Q: The target is PTS lactose transporter subunit IIB from Lacticaseibacillus.

Target sequence: MSQKTIIACCASSMITSKIVAEKILQLAKDHMIEAPKIIQCKFDEVHDKLQGEKVDCIIPTSPFPLEIDCSIKVILGTPLITGTNEIQTLDDVLVMLKS

Starting minibinder: GPSLKELAEELDRILESPDFREFVENASPRTRQNVKRLIELWRELQRKGEVTKDTLADVVWAFLERVKSSKPFEAKARLARRFEELLQQVEALN

Co-folded model of the target and the binder:
Amino acid sequence: MSQKTIIACCASSMITSKIVAEKILQLAKDHMIEAPKIIQCKFDEVHDKLQGEKVDCIIPTSPFPLEIDCSIKVILGTPLITGTNEIQTLDDVLVMLKS
Amino acid sequence: GPSLKELAEELDRILESPDFREFVENASPRTRQNVKRLIELWRELQRKGEVTKDTLADVVWAFLERVKSSKPFEAKARLARRFEELLQQVEALN
Repeated sequence: MSQKTIIACCASSMITSKIVAEKILQLAKDHMIEAPKIIQCKFDEVHDKLQGEKVDCIIPTSPFPLEIDCSIKVILGTPLITGTNEIQTLDDVLVMLKS
Repeated sequence: GPSLKELAEELDRILESPDFREFVENASPRTRQNVKRLIELWRELQRKGEVTKDTLADVVWAFLERVKSSKPFEAKARLARRFEELLQQVEALN
């Protein structure tokens, strides 16, 4: 199982994507999984980042307006900021990290 | 209308308010941990001179959503309204 690459993205600033990135790294550490590579960017940079390397999952911090190749998993990261459904969202990320 | 600096100062006043203290005192351990981290991020932005319309809006939004998702407490509606009004003012900046 190779290291995962994740885009953590947001609409405008990098604060919410930073929170998501930190939680993913802590989740991997807590489960003794190799730390994923995390690319933080804004929504309008996602397409360019996808051209540069293989990405396993995109985790936007708000509802994501862009169409993405259907083969790339998208997990909405808003629960990691708000707390509503946070445990289920962490479980979904964990499943992706182990896949 | 109010300046970015005045809106940042309003966030500081909210975080120091009795209503915010009540929120934290009634919060779950998970929420308290997340709120503590969010306060640390806010202080880091201030220290580094990185408070902008976008970074302030994101921080205020994150606080607002944590309050909205919390269990009931007496000041909840008042605190949420205060954060929501602040967010609207930040988003209205030129």

A: Every structure and binding outcome here comes from computation rather than experiment.

Q: Assume L41V and D58S are introduced into the binder. Is binding predicted to drop?

A: Yes, it's predicted to drop sharply. In the starting design, Leu41 on helix 3 rests against the target's Lys18 and Ile19, while Asp58 on helix 4 hydrogen-bonds to target Ser13 and touches Thr16. The mutant has no reliable bound arrangement. Both new side chains are shorter and may fall short of their partners, but their effects can't be separated.

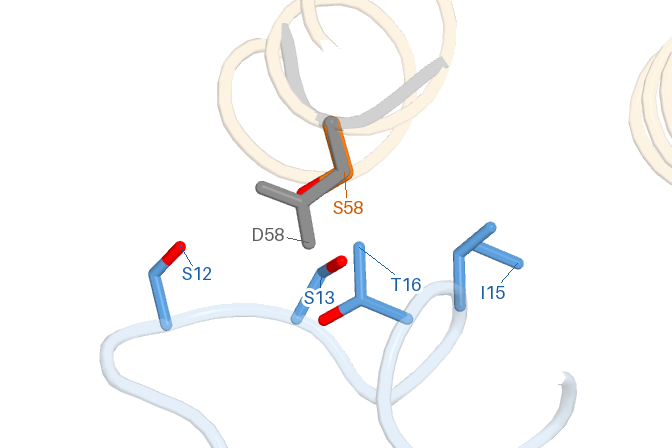
D58S, overlaid on the earlier pose near target Ser13 and Thr16, with the old side chain gray, the new one orange and target residues blue. Here and below, any dashes link polar atoms that lie close in one sampled model; the text follows the consensus of the predictions, so the two can differ.

Q: What would you expect L38R with A62F to do to binding strength, if anything?

A: Probably weaken it greatly. Binder Leu38 on helix 3 only grazes target Ile19, as Ala62 on helix 4 does target Ile81, and the mutant can't be placed with confidence. A charge beside a hydrophobic surface, or a bulky ring replacing a methyl group, could each be hard to accommodate.

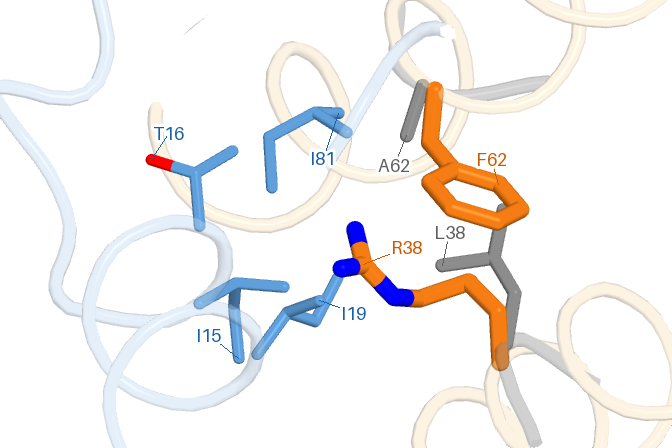
L38R and A62F, overlaid on the earlier pose near target Ile19 and Ile81.

Q: For binding, is T55S an upgrade or a downgrade?

A: A predicted downgrade. Binder Thr55 on helix 4 sits against target Ile15, whereas serine only brushes it and Ser13. Elsewhere, binder Val59 gains contact with Ile15 and binder Trp61 loses target Thr82. Threonine's extra methyl group probably helps cover the hydrophobic Ile15.

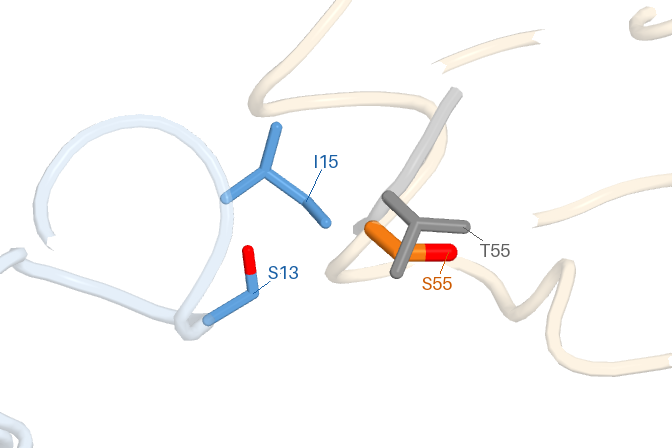
T55S beside target Ser13 and Ile15.

Q: Suppose E65P is introduced. Is binding predicted to drop?

A: Yes, steeply. Binder Glu65 lies against target Thr82, and with proline the predicted binding mode becomes uncertain. Proline lacks the backbone hydrogen that a helix relies on, so it may distort helix 4, which supplies much of the interface.

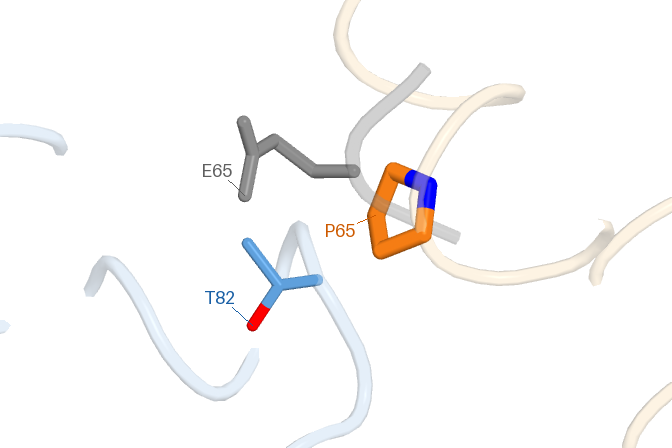
E65P beside target Thr82.

Q: What would you expect from N34E together with R66Y?

A: Probably much weaker binding. Binder Asn34 on helix 3 hydrogen-bonds to target Lys23. Arg66 on helix 4 bonds to the target backbone at Leu80 and Ile81, touches Thr82 and forms a salt bridge with Glu86, though it also sits near the like-charged Lys23. No dependable complex emerges for the mutant, so which change disturbs this network is unclear.

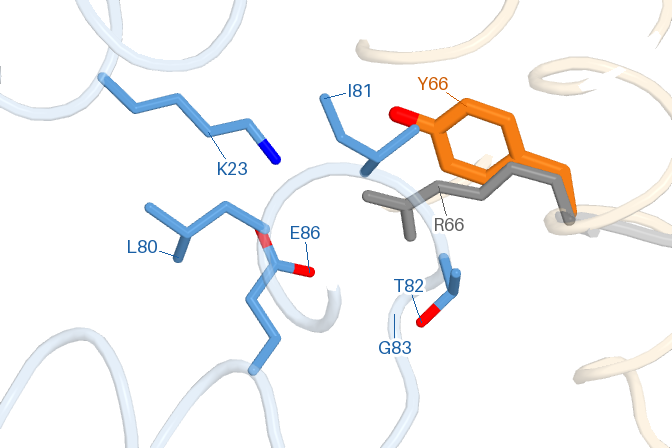
R66Y, overlaid on the earlier pose near target Lys23, Ile81 and Glu86.

Q: Is R30K with D58P an upgrade or a downgrade?

A: A large predicted downgrade, with no trustworthy placement on the target. Binder Arg30 on helix 3 only skims target Glu86, Ile87 and Leu90, and lysine keeps its charge. Proline is the likelier cause, though it isn't isolated: it removes Asp58's hydrogen bond to target Ser13 and may kink helix 4.

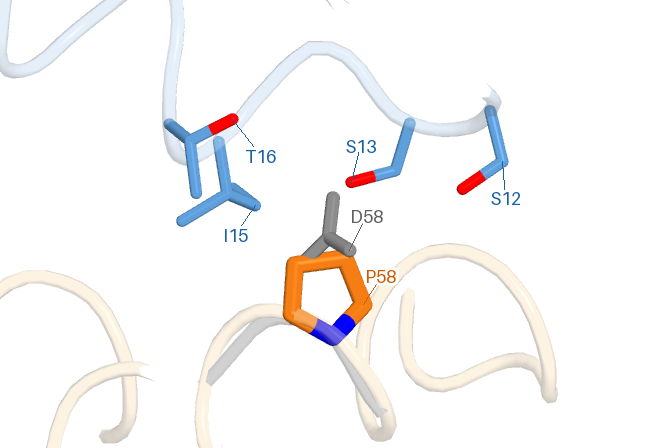
D58P, overlaid on the earlier pose near target Ser13 and Thr16.

Q: Assume N34Y and D58L are introduced. Is binding predicted to drop?

A: Yes, it's predicted to fall a long way, and the binder's position is left unresolved. Both changes replace hydrogen-bonding residues, Asn34 facing target Lys23 and Asp58 facing target Ser13. Leucine's side chain can't make such a bond and tyrosine may be too bulky, so either could be responsible.

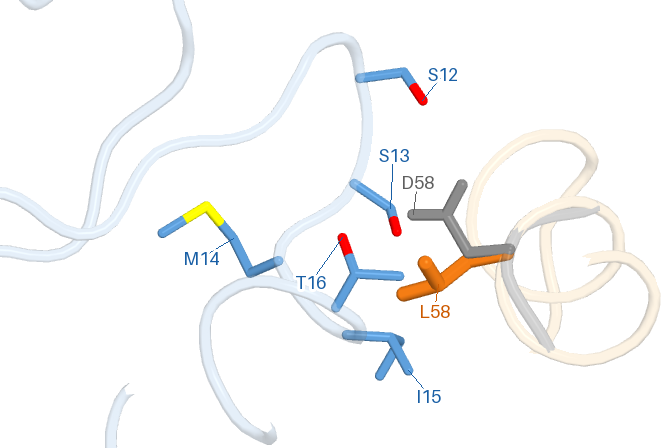
D58L, overlaid on the earlier pose near target Ser13, Ile15 and Thr16.

Q: What would you expect R30H and N34D to do to binding?

A: Probably weaken it. Binder His30 gains a hydrogen bond to target Glu86, which arginine only skimmed. Asp34 turns the hydrogen bond with target Lys23 into a salt bridge, but also brings a negative charge close to Glu86. That repulsion may outweigh the gains, suggesting that a neutral residue suits this spot between opposite charges.

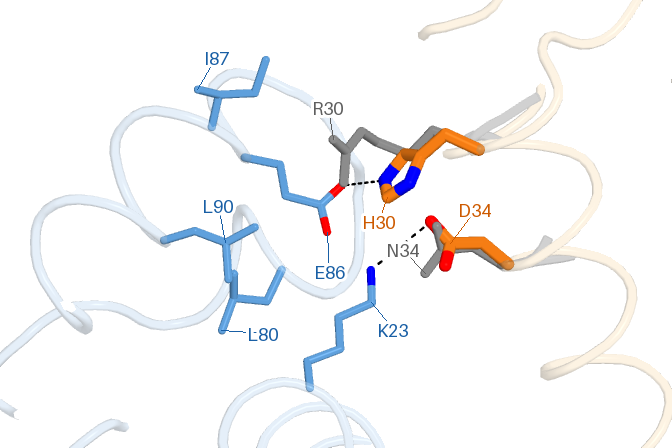
N34D and R30H beside target Lys23 and Glu86.

Q: Is W61F an upgrade or a downgrade?

A: A severe downgrade, by prediction. Binder Trp61 on helix 4 spans target Thr16, Thr78, Ile81 and Thr82, and with phenylalanine no convincing complex forms. Since this is the only change, tryptophan's larger ring system seems to matter here, perhaps by bridging two stretches of the target.

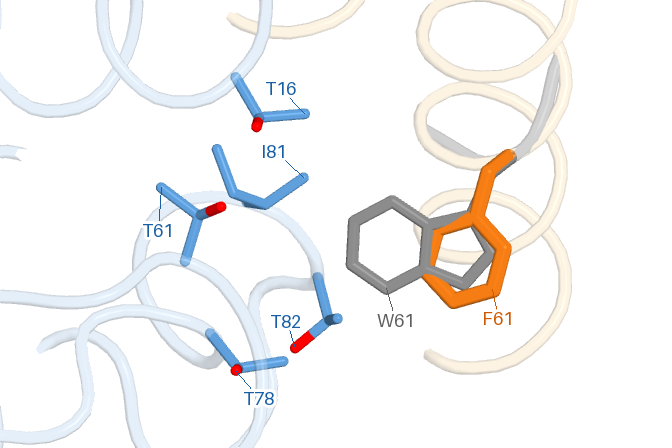
W61F, overlaid on the earlier pose near target Thr16, Thr78, Ile81 and Thr82.

Q: Suppose R30L and L45S are introduced. Is binding predicted to drop?

A: No, it's predicted to rise, making this the best design so far, and both changes carry forward. Binder Leu30 settles against target Glu86, closer than arginine came. Ser45, also on helix 3, gives up most of leucine's contact with target Ile15, but binder Val59 now meets Ile15 and Asp58 fits more closely against target Ser13. The binder may seat itself better overall, though neither change can be credited alone.

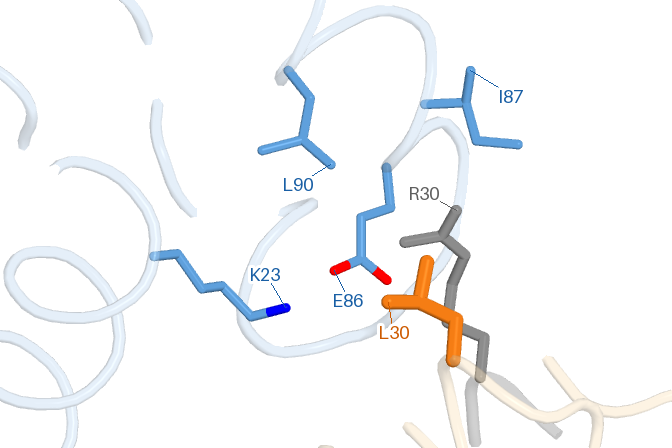
R30L beside target Glu86 and Ile87.

Q: What would you expect from adding T52S and D58E to that design?

A: Probably stronger binding, so both stay in the best design so far. Binder position 52 lies in a loop and makes no lasting target contact either way. Asp58 hydrogen-bonds only to target Ser13, through its side chain and backbone. Glu58 bonds to the side chains of Ser13 and Thr16 and to the backbone of Ile15 and Thr16. Its extra length plausibly carries the carboxylate to the start of a target helix, where exposed backbone NH groups welcome a negative charge, although D58E isn't isolated.

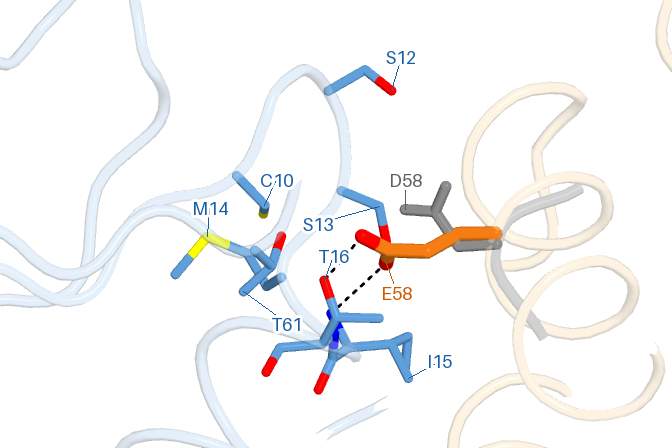
D58E beside target Ser13, Ile15 and Thr16.

Q: Is S45E with E65Q an upgrade or a downgrade?

A: A predicted downgrade from the best design so far. Binder Glu45 restores contact with target Ile15, and Gln65 touches target Thr82 as glutamate did. Binder Thr55 gains a hydrogen bond to target Ser13, while Leu30 loses its contact with target Glu86. A charge beside Ile15 may be unwelcome, but the contacts don't clearly explain the decline.

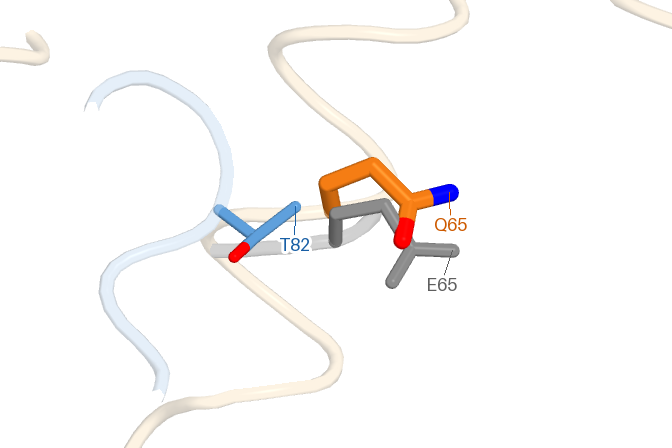
E65Q beside target Thr82.

Q: Assume L30N and V59M are introduced. Is binding predicted to drop?

A: No, it's predicted to stay about level, and neither change is kept. Binder Asn30 trades leucine's close fit against target Glu86 for a hydrogen bond. Met59 on helix 4 covers target Ile15 as valine did, while binder Leu41 loses touch with Ile15. These may be even exchanges, or a gain and a loss that cancel.

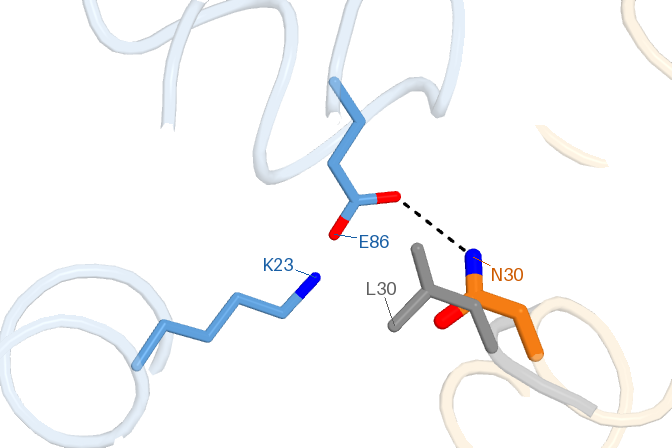
L30N beside target Lys23 and Glu86.

Q: What would you expect L41F with E65Q to do to binding?

A: Probably weaken it drastically. In the best design so far, Leu41 nestles among target Ile15, Lys18 and Ile19, and Glu65 touches target Thr82. This mutant has no credible bound position. The earlier mutant with E65Q still formed a defined complex, so suspicion falls on a rigid ring crowding the target helix.

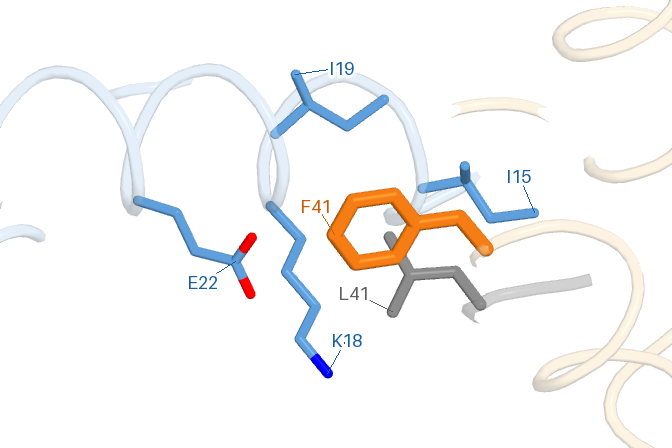
L41F, beside target Ile15, Lys18 and Ile19.

Q: Is R66M an upgrade or a downgrade?

A: A large predicted upgrade, and it becomes the best design so far. Arg66's salt bridge with target Glu86 and its bonds to the target backbone go, but so does its like-charge encounter with Lys23. Met66 simply lies against target Ile81. Binder Thr31 and Asn34 now bond to the backbone of target Thr82 and Ile81 respectively, and Leu30 reaches target Ile87, although Trp61 loses target Thr78, Ile81 and Thr82. A flexible, uncharged side chain probably suits this spot and lets helix 3 take over the backbone bonding.

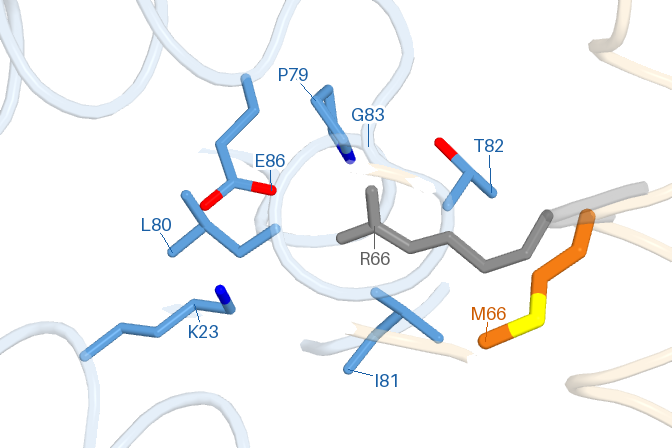
R66M beside target Lys23, Ile81 and Glu86.

Q: Suppose T31A and E65D are introduced. Is binding predicted to drop?

A: Yes, it's predicted to drop heavily, so neither is kept. Without threonine's hydroxyl, binder Ala31 on helix 3 loses the bond to the backbone of target Thr82 and only grazes Thr82 and Gly83. Asp65 touches Thr82 more closely than glutamate now does, but binder Ser69 loses its hydrogen bond and contact with target Thr84. A looser hold on this loop is the likely reason, though the changes can't be judged separately.

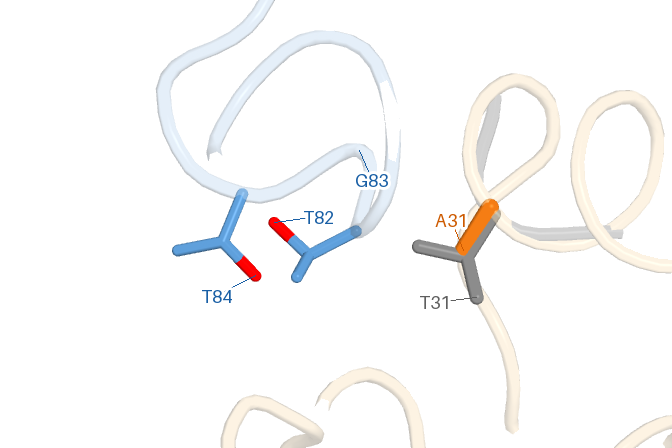
T31A beside target Thr82, Gly83 and Thr84.

Q: Which design comes out best overall?

A: The one carrying R30L, L45S, T52S, D58E and R66M. It is predicted to bind far better than the starting design, with a confidently modelled interface.

Final sequence: GPSLKELAEELDRILESPDFREFVENASPLTRQNVKRLIELWRESQRKGEVSKDTLAEVVWAFLEMVKSSKPFEAKARLARRFEELLQQVEALN

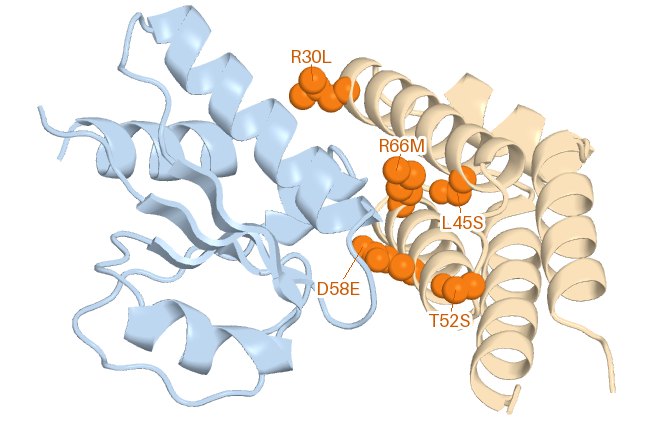
The whole final complex, with the target pale blue, the binder pale orange and side chains that differ from the start as orange spheres.

Q: What does this target want from a binder?

A: The predictions favor a hold on two regions. Around target Ser13 to Thr16, they favor a carboxylate with the reach of binder Glu58, with Trp61's large ring against Thr16. Binder Leu38, Leu41, Thr55 and Val59 give moderately sized nonpolar cover to target Ile15 and Ile19, and Arg37 pairs with target Glu22.

Along target Leu80 to Ile87, they favor uncharged side chains. Binder Met66 meets Ile81, Leu30 meets Glu86 and Ile87, and Thr31, Asn34 and Ser69 supply hydrogen bonds, with Asn34 reaching both target Lys23 and Glu86.

They argue against proline in helix 4, smaller replacements for Thr55 or Trp61, and arginine at binder position 66. Less firmly, since these changes come in pairs, they discourage a negative charge at 34 or 45, a positive one at 38, aromatic rings at 34, 41, 62 or 66, and losing the acid at 58 or the hydroxyl at 31.